Nanobody replacements against Peptidase E

Target, bacterial Peptidase E: MAEATQDQRTIFAMGGGGFSMEPDNLALDQYILALTKQERPKVCFLPTASGDAEEYIQRFHTSLETLGTEHSHLSLTRYNQPDPHRHLLDQDVIYVGGGNSFQMLLVWRAHGIHETLRQAWEEGIILCGISAGSLCWFSGSITDSWGHPLQVLDDGLGFLPDSHCPHYDGEPERQEIYEESIASGVLPPGVAVEDSCGVLYRGTQFVESVCSVPGKSSYRVTADGQKAQKTPIPTRTLPRLTPEAARPATK

Starting nanobody, numbered sequentially along its chain: DVQLVESGGGLVQAGGSLRLSCAASGFTVSDYFTYWGRQAPGKGREWVSGILWDSDITYYADSVKGRFTISRDNAKNTLYLQMNNLKPEDTALYYCARSPDGESSLSYWGQGTQVTVSS

Predicted structure:
């Protein structure tokens, strides 16, 4: 009994997809909302990785209104929330957007956001994200924050001890560098996630891989001698969810 | 197209100073997180300093904090790095960069300017 209730900590990491990349298929976003037990979940968007990009913020609000949520965002440069830490701790879901991973972590650490996110996770608030917002929860990843060639980011938040590679099917260079980093021991073993896929963790334990597009997958990546070994993870296809089908009945 | 052109590098003795410039075109510097990185010979790229969009909030790597100052001149669309009390370990190719657009992860880079600090 006590162990089950202690393991409320939840992270859903998307390689890509959701409202950010699939505006006509909200399946991954609905999966996230279903992890709550709320009829109208409170969802706060962190656009820090994009530089608080206004068009991206607008897309978040449009999609999360369609899904029937109490949606908000937190801009650390415009101070749109008078108490950002309390605001984050009042949420059901904290949804982190994509962009520059290093910039995001730098800004968060300067403002203590990383500590509040750990507290949120420990209290059972769902943490999720895409791209930068996917990899930030892990110990390390691959980033283009430094340009090309892509480099290891080894100072992720480390809530999850695995490494992670989002956009695994998007950039051929990304696969090569991630696999080599694991083979050489620079990164620990981890999960590579294609666009339109997400992986769920409860506590630090992997639970499942899901996708919004049939044929997309995730992989467990480990070192095997001086080579990486990637093993496909069985991935469940979510039913497609158009914005029209997602819209709540008359309120 | 997005372009970033660094200048101001050179040879300097330890304890000296240099000021680097990064002229940007194809975007407005105040609309993005812009930053300086460096790459020493035989090493990977390293974060140095950044400045947030449309605010004067600045960030520094621990190795340069107190010695380097990032600034921006929006009228000239130019990013600066004032480097004081230079040390031999600051020897590197210095480049400026702009964060990617939206959820894209790809940063834009300049070609860099060489800084060499002699002991």
């Amino acid at each position: 009994m006590a162990e089950a209730t202690q393991d409320q900590r939840t992270i859903f990491a998307m390689g890509g997809g959701g409202f950010s990349m699939e505006p006509d298929n909200l399946a991954l976003d609905q999966y996230i909302l279903a992890l709550t037990k709320q009829e109208r979940p409170k969802v706060c968007f962190l656009p820090t990785a994009s530089g608080d990009a206004e068009e991206y913020i607008q897309r978040f609000h449009t999609s999360l209104e369609t899904l029937g949520t109490e949606h908000s965002h937190l801009s650390l440069t415009r101070y749109n929330q008078p108490d950002p830490h309390r605001h984050l701790l009042d949420q059901d879901v904290i949804y982190v957007g994509g962009g520059n991973s290093f910039q995001m972590l730098l800004v968060w650490r300067a403002h203590g956001i990383h500590e509040t996110l750990r507290q949120a996770w420990e209290e059972g608030i769902i943490l999720c994200g895409i791209s930068a917002g996917s990899l930030c929860w892990f110990s390390g990843s691959i980033t283009d924050s430094w340009g090309h060639p892509l480099q290891v980011l080894d100072d992720g938040l480390g809530f999850l001890p695995d490494s992670h590679c989002p956009h695994y099917d998007g950039e051929p260079e990304r696969q090569e560098i991630y696999e080599e980093s694991i083979a050489s021991g620079v990164l620990p073993p981890g999960v590579a996630v294609e666009d339109s896929c997400g992986v769920l963790y409860r506590g630090t334990q992997f639970v499942e891989s899901v996708c919004s597009v049939p044929g997309k997958s995730s992989y467990r990546v480990t070192a095997d001698g001086q080579k990486a070994q990637k093993t496909p993870i069985p991935t469940r296809t979510l039913p497609r969810l158009t914005p029209e089908a997602a819209r709540p009945a008359t309120k | 197209d997005v372009q970033l052109v660094e200048s101001g590098g050179g040879l300097v003795q330890a304890g000296g100073s240099l000021r680097l410039s990064c002229a940007a075109s194809g975007f407005t510097v105040s609309d993005y997180f812009t930053y300086w990185g460096r790459q020493a010979p035989g090493k990977g790229r390293e974060w140095v300093s950044g400045i947030l969009w449309d605010s004067d909030i600045t960030y520094y790597a621990d190795s340069v904090k107190g010695r380097f100052t990032i600034s921006r001149d929006n009228a000239k669309n130019t990013l600066y790095l004032q480097m004081n009390n230079l040390k031999p370990e600051d020897t590197a190719l210095y480049y400026c960069a702009r964060s990617p657009d939206g959820e894209s992860s790809l940063s834009y880079w300049g070609q860099g300017t060489q800084v060499t600090v002699s002991s």

All structures and effects on binding described here were computed, and none was measured in a laboratory.

Step 1. F33K/G102I changed two binder loops. F33 in CDR1 had rested against target Q103 and L106, while G102 in CDR3 had grazed target S50, G98 and G99. The variant was less likely to bind than the start, by the model. It could not be placed reliably, so its contacts were unknown. A charge beside a leucine or bulk in place of glycine could each have been responsible.

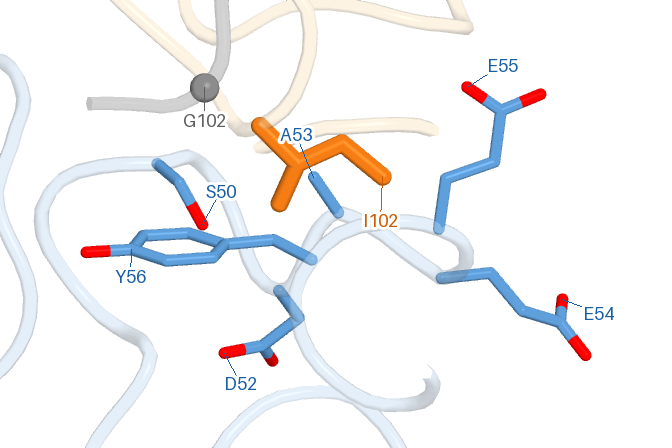
G102I laid onto the earlier pose near target S50, D52 and Y56, with the old side chain gray, the new one orange and target residues blue. Dashes in these pictures mark polar contacts in a single prediction; the text follows the consensus of the predictions, so the two can differ.

Step 2. F33H/S107Y replaced the same binder phenylalanine along with CDR3 S107, which had hydrogen-bonded to target N100. Computed binding went down, and no trustworthy pose emerged. Histidine is more polar than phenylalanine and tyrosine much larger than serine, but this pair alone could not show which mattered.

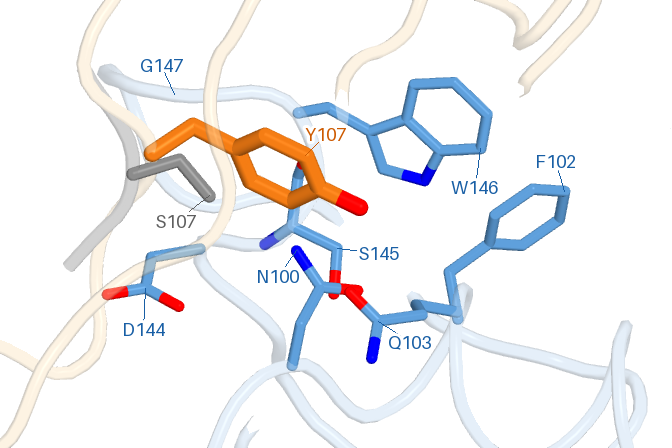
S107Y superposed on the earlier pose, near target N100, S145 and W146.

Step 3. G102T/E103W altered the binder's lightly engaged G102 and its neighbour E103, which had lain against target Y56 and formed a salt bridge with target R59. The pair was predicted to be tolerated, without gain, and was not kept. T102 only brushed the target, whereas W103 met target S20, M21, Y56 and G98 and bonded backbone to backbone with target G99. The new packing may have offset the loss of the salt bridge and of the bond from binder S105 to target D144.

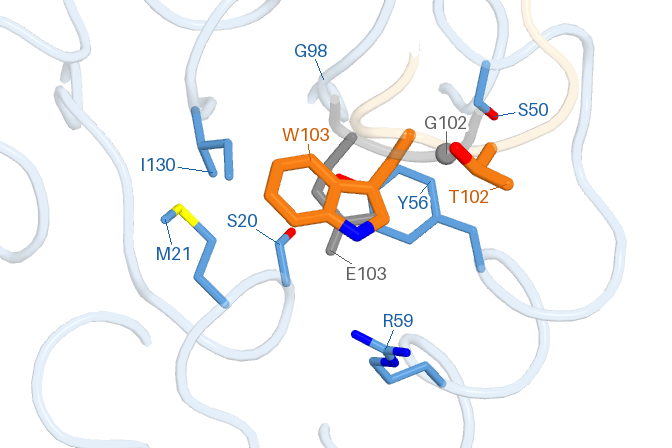
G102T/E103W among target S20, M21, Y56, R59 and G98.

Step 4. T34V/S99D replaced binder T34, which had no lasting target contact, and CDR3 S99, which had just reached target Q103. The variant was predicted to bind more weakly, and its placement was uncertain. Burying an acid at the interface seemed a possible cause, although an effect of valine on CDR1 could not be excluded.

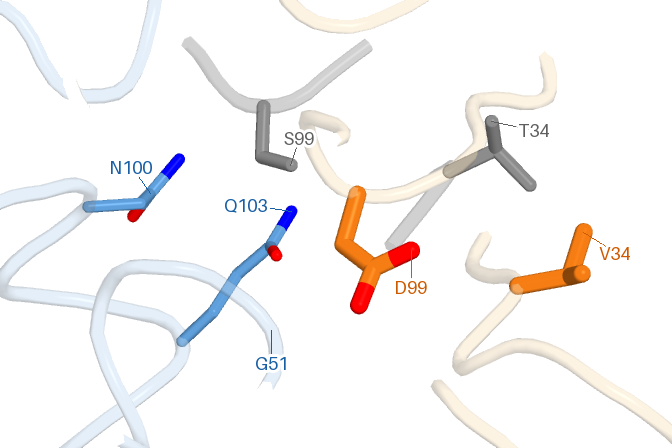
T34V/S99D with target G51, N100 and Q103.

Step 5. S107Y alone exchanged the binder serine that had bonded to target N100. Computed binding stayed about level, and the start remained the running best. The tyrosine leaned on target G147, apparently trading a hydrogen bond for packing. This pointed to F33H as the likelier source of harm in step 2.

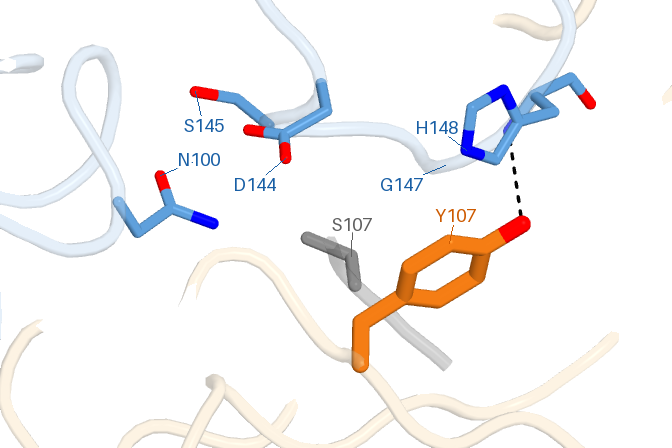
S107Y beside target N100, D144 and G147.

Step 6. F33T/G102Q again changed the binder ring lying on target Q103 and L106 and the glycine skimming target S50. The pair was predicted to be damaging and gave no dependable pose. Every variant lacking F33 had now fared worse, suggesting that its large nonpolar ring mattered, though none had changed it alone.

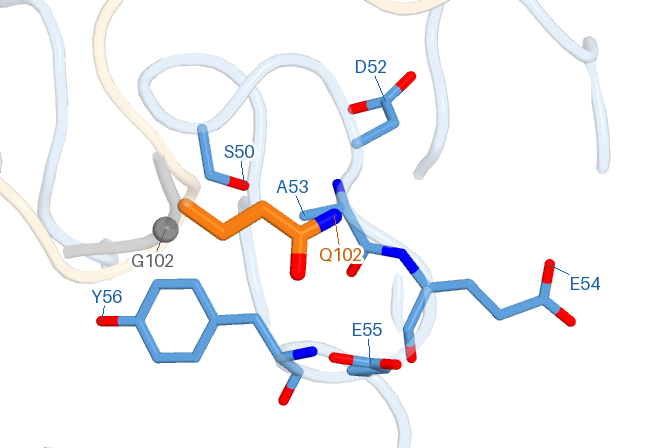
G102Q overlaid on the earlier pose, near target S50, A53 and Y56.

Step 7. S99D by itself put an acid at the binder position that had lightly touched target Q103. By the model, this design was less likely to bind. No reliable contacts could be read, but aspartate sufficed for a setback like that of step 4, perhaps because the nearby target amides offered no countercharge.

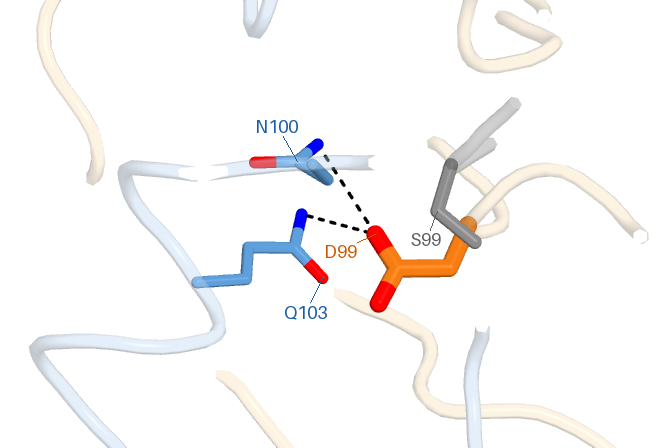
S99D next to target N100 and Q103.

Step 8. S104G removed a CDR3 side chain from a residue in marginal contact with target G99. Predicted binding was essentially unchanged, and the replacement was not carried forward. The glycine kept that faint contact, binder L106 settled against target G147, and binder S105 lost its bond to target D144. These small shifts may have cancelled out.

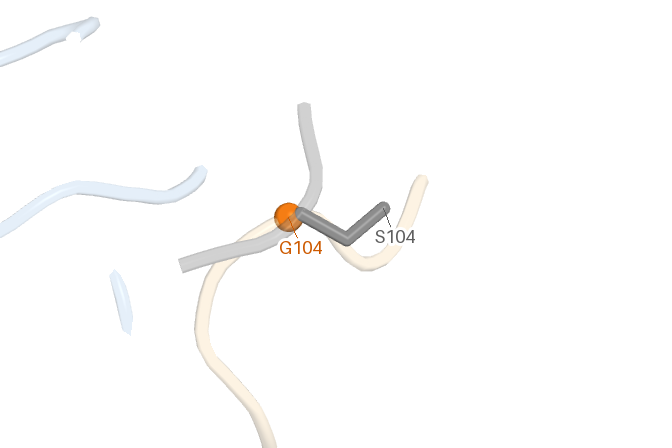
S104G, with no target residue near enough to be drawn.

Step 9. L52H replaced a CDR2 leucine that had sat against target V107. Computed binding fell, and the model could not settle on a pose. A polar imidazole was probably a poor substitute for leucine beside the valine's methyl groups.

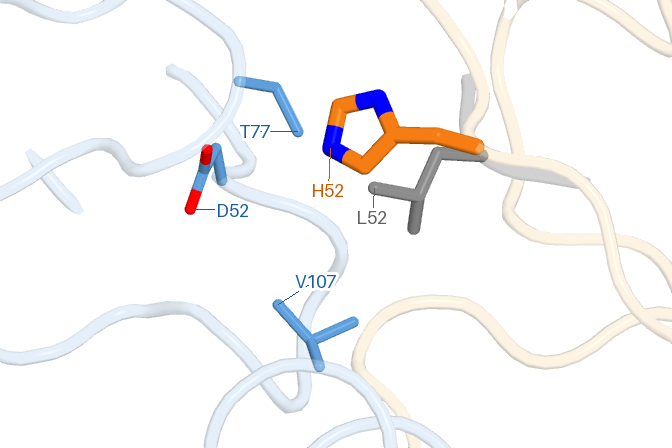
L52H laid onto the earlier pose, with target D52, T77 and V107.

Step 10. S99V returned to the binder serine at the edge of target Q103. The modelled interface improved, and this became the running best. V99 packed against target N100 and Q103, and binder S107 gained a hydrogen bond to the backbone of target S145, although binder W109 lost its packing on target W146. Valine probably filled space that serine had left open, without the charge of aspartate.

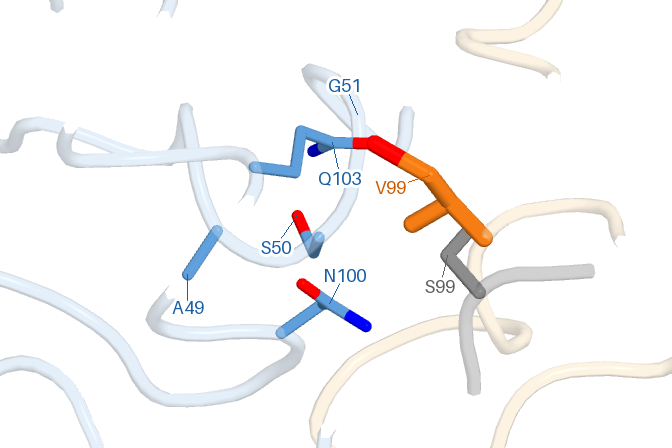
S99V among target A49, S50, N100 and Q103.

Step 11. Y35F/S107T was made on the S99V design. Binder Y35 had touched target W146 and bonded to the backbone of target S145, while binder S107 had bonded to that backbone and to target N100. The variant was predicted to bind more tightly, and both replacements were kept. F35 lay against target F102 and W146, and T107 preserved the serine's bonds. Binder F33 gained packing on target F102 and L106, and binder D54 formed a salt bridge with target R78. Dropping the tyrosine hydroxyl may have suited this aromatic patch, or threonine may have steadied CDR3; their effects were not separated.

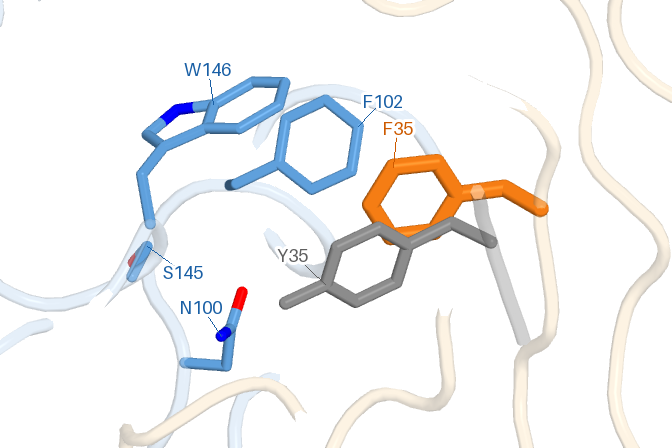
Y35F facing target F102, S145 and W146.

Step 12. V99I/D101G lengthened the binder valine resting on target N100 and Q103 and removed a CDR3 acid that had grazed target S50. Computed binding went up, giving a new running best. I99 also reached target F102, while G101 still only skimmed target S50. Binder W53 gained a hydrogen bond to target D52, and binder R45 lost its bond to the backbone of target W146. Fuller packing, a freer loop or less negative charge near target D52 could each have helped.

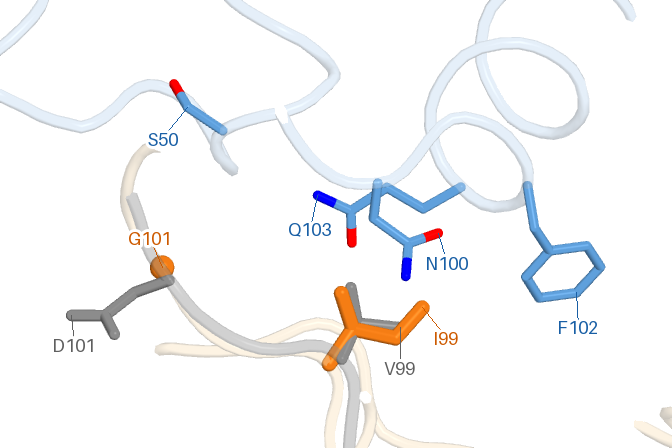
V99I/D101G with target S50, N100, F102 and Q103.

Step 13. I99D replaced the binder isoleucine lodged against target N100, F102 and Q103. The modelled interface deteriorated sharply. D99 hydrogen-bonded to target N100 and Q103 but no longer reached the phenylalanine, and binder S105 lost its backbone bond to target N100. In keeping with step 7, the new bonds probably could not repay the cost of stripping water from a carboxylate.

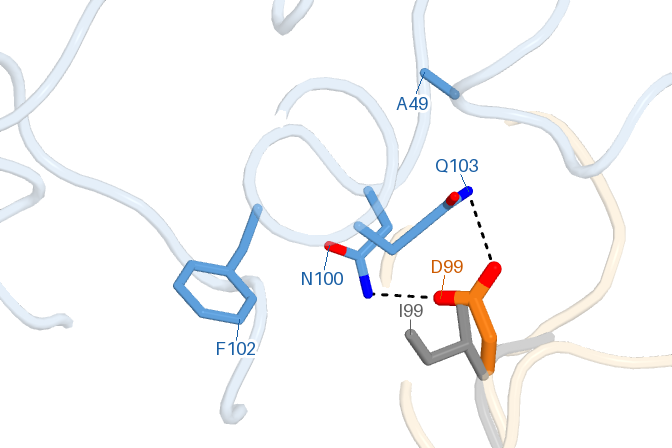
I99D among target A49, N100, F102 and Q103.

Step 14. I99V shortened that same isoleucine, set against target N100, F102 and Q103, while retaining binder G101. It was predicted to be tolerated, and the running best kept I99. Valine held target N100 and Q103 but gave up target F102. That contact thus seemed dispensable, making D101G the likelier source of the gain in step 12.

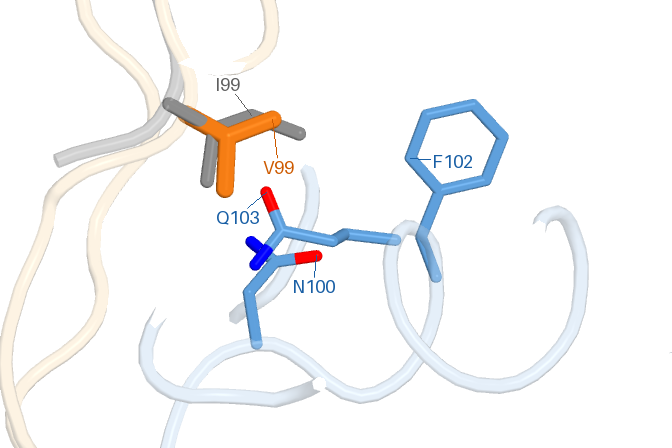
I99V beside target N100, F102 and Q103.

Step 15. W53Q/G102F changed CDR2 W53, which had covered target G51, D52, T77 and Q103 and hydrogen-bonded to D52 and T77, and binder G102, whose backbone had bonded to that of target S50. The variant was predicted to bind far more weakly than the running best. Q53 touched target T77 and bonded to the backbone of target G51. The new phenylalanine met target E55, Y56 and R59 without the glycine's bond, and binder E103 slipped off target Y56. Both lost ring surface and a displaced CDR3 were plausible causes.

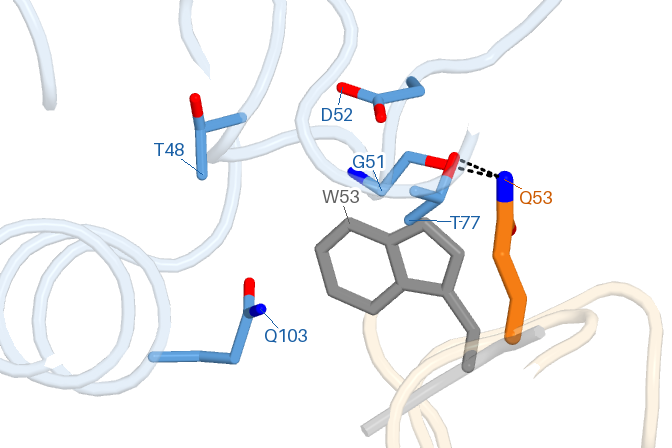
W53Q near target G51, D52, T77 and Q103.

Step 16. I99L/G101E replaced binder I99, in contact with target N100, F102 and Q103, and binder G101, which had brushed target S50. Computed binding dropped steeply. L99 lost target N100, E101 pressed on target A53, and binder W53 lost its bond to target D52. That bond had appeared when D101 was removed, hinting that an acid at 101 was unwelcome, though leucine's different branching may also have contributed.

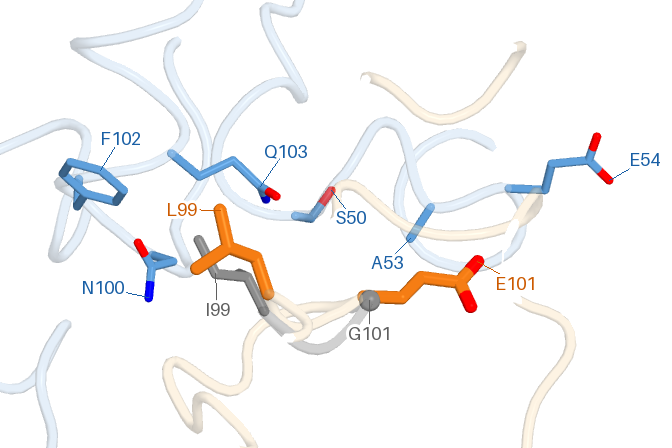
I99L/G101E with target A53, E54, N100, F102 and Q103.

Step 17. Y59V/L106K changed CDR2 Y59, which had spanned target L106, V107 and A110 and hydrogen-bonded to target H111, and the binder's own L106, only faintly touching target D144 and G147. The pair was predicted to be severely damaging. V59 scarcely reached target A110, K106 found no steady partner, and binder L52 and W53 lost contacts too. Valine was probably too short to cover the target helix, but the lysine's share remained unknown.

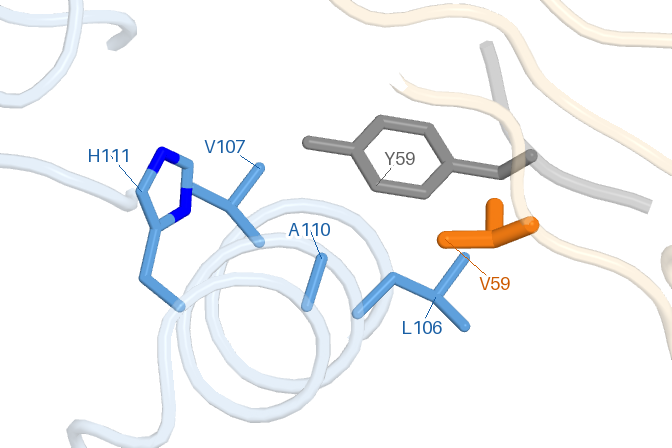
Y59V opposite target L106, V107, A110 and H111.

The best design overall came from step 12 and carried Y35F/S99I/D101G/S107T. It had a confidently modelled interface and was predicted to bind far more tightly than the start.

Final nanobody: DVQLVESGGGLVQAGGSLRLSCAASGFTVSDYFTFWGRQAPGKGREWVSGILWDSDITYYADSVKGRFTISRDNAKNTLYLQMNNLKPEDTALYYCARIPGGESSLTYWGQGTQVTVSS

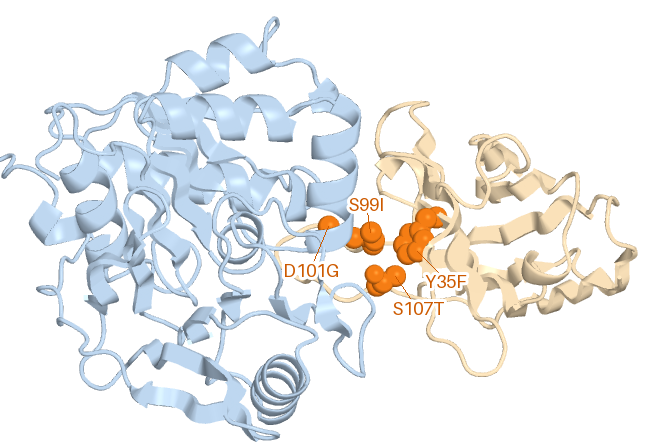
The whole final complex, with the target pale blue, the binder pale orange and side chains that differ from the start as orange spheres.

Against this target, the predictions favored a broad aromatic face. Binder F33, F35, W47 and W109 covered the patch formed by target F102, L106 and W146. In CDR2 they favored nonpolar L52 and large rings that also hydrogen-bond: W53 at target D52 and T77, and Y59 along the target helix from L106 to H111. In CDR3 they favored valine or isoleucine at 99, against target N100 and Q103, and glycine at 101. Polar links completed the site, from binder G102, E103, S105 and T107 to target S50, R59, D144 and S145 respectively, although variants at binder 103, 104 and 107 were tolerated. The clearest things to avoid in the binder were aspartate at 99 and histidine at 52. On the evidence of paired replacements only, the predictions also disfavored an acid at 101 and smaller or more polar residues at 33, 53 and 59.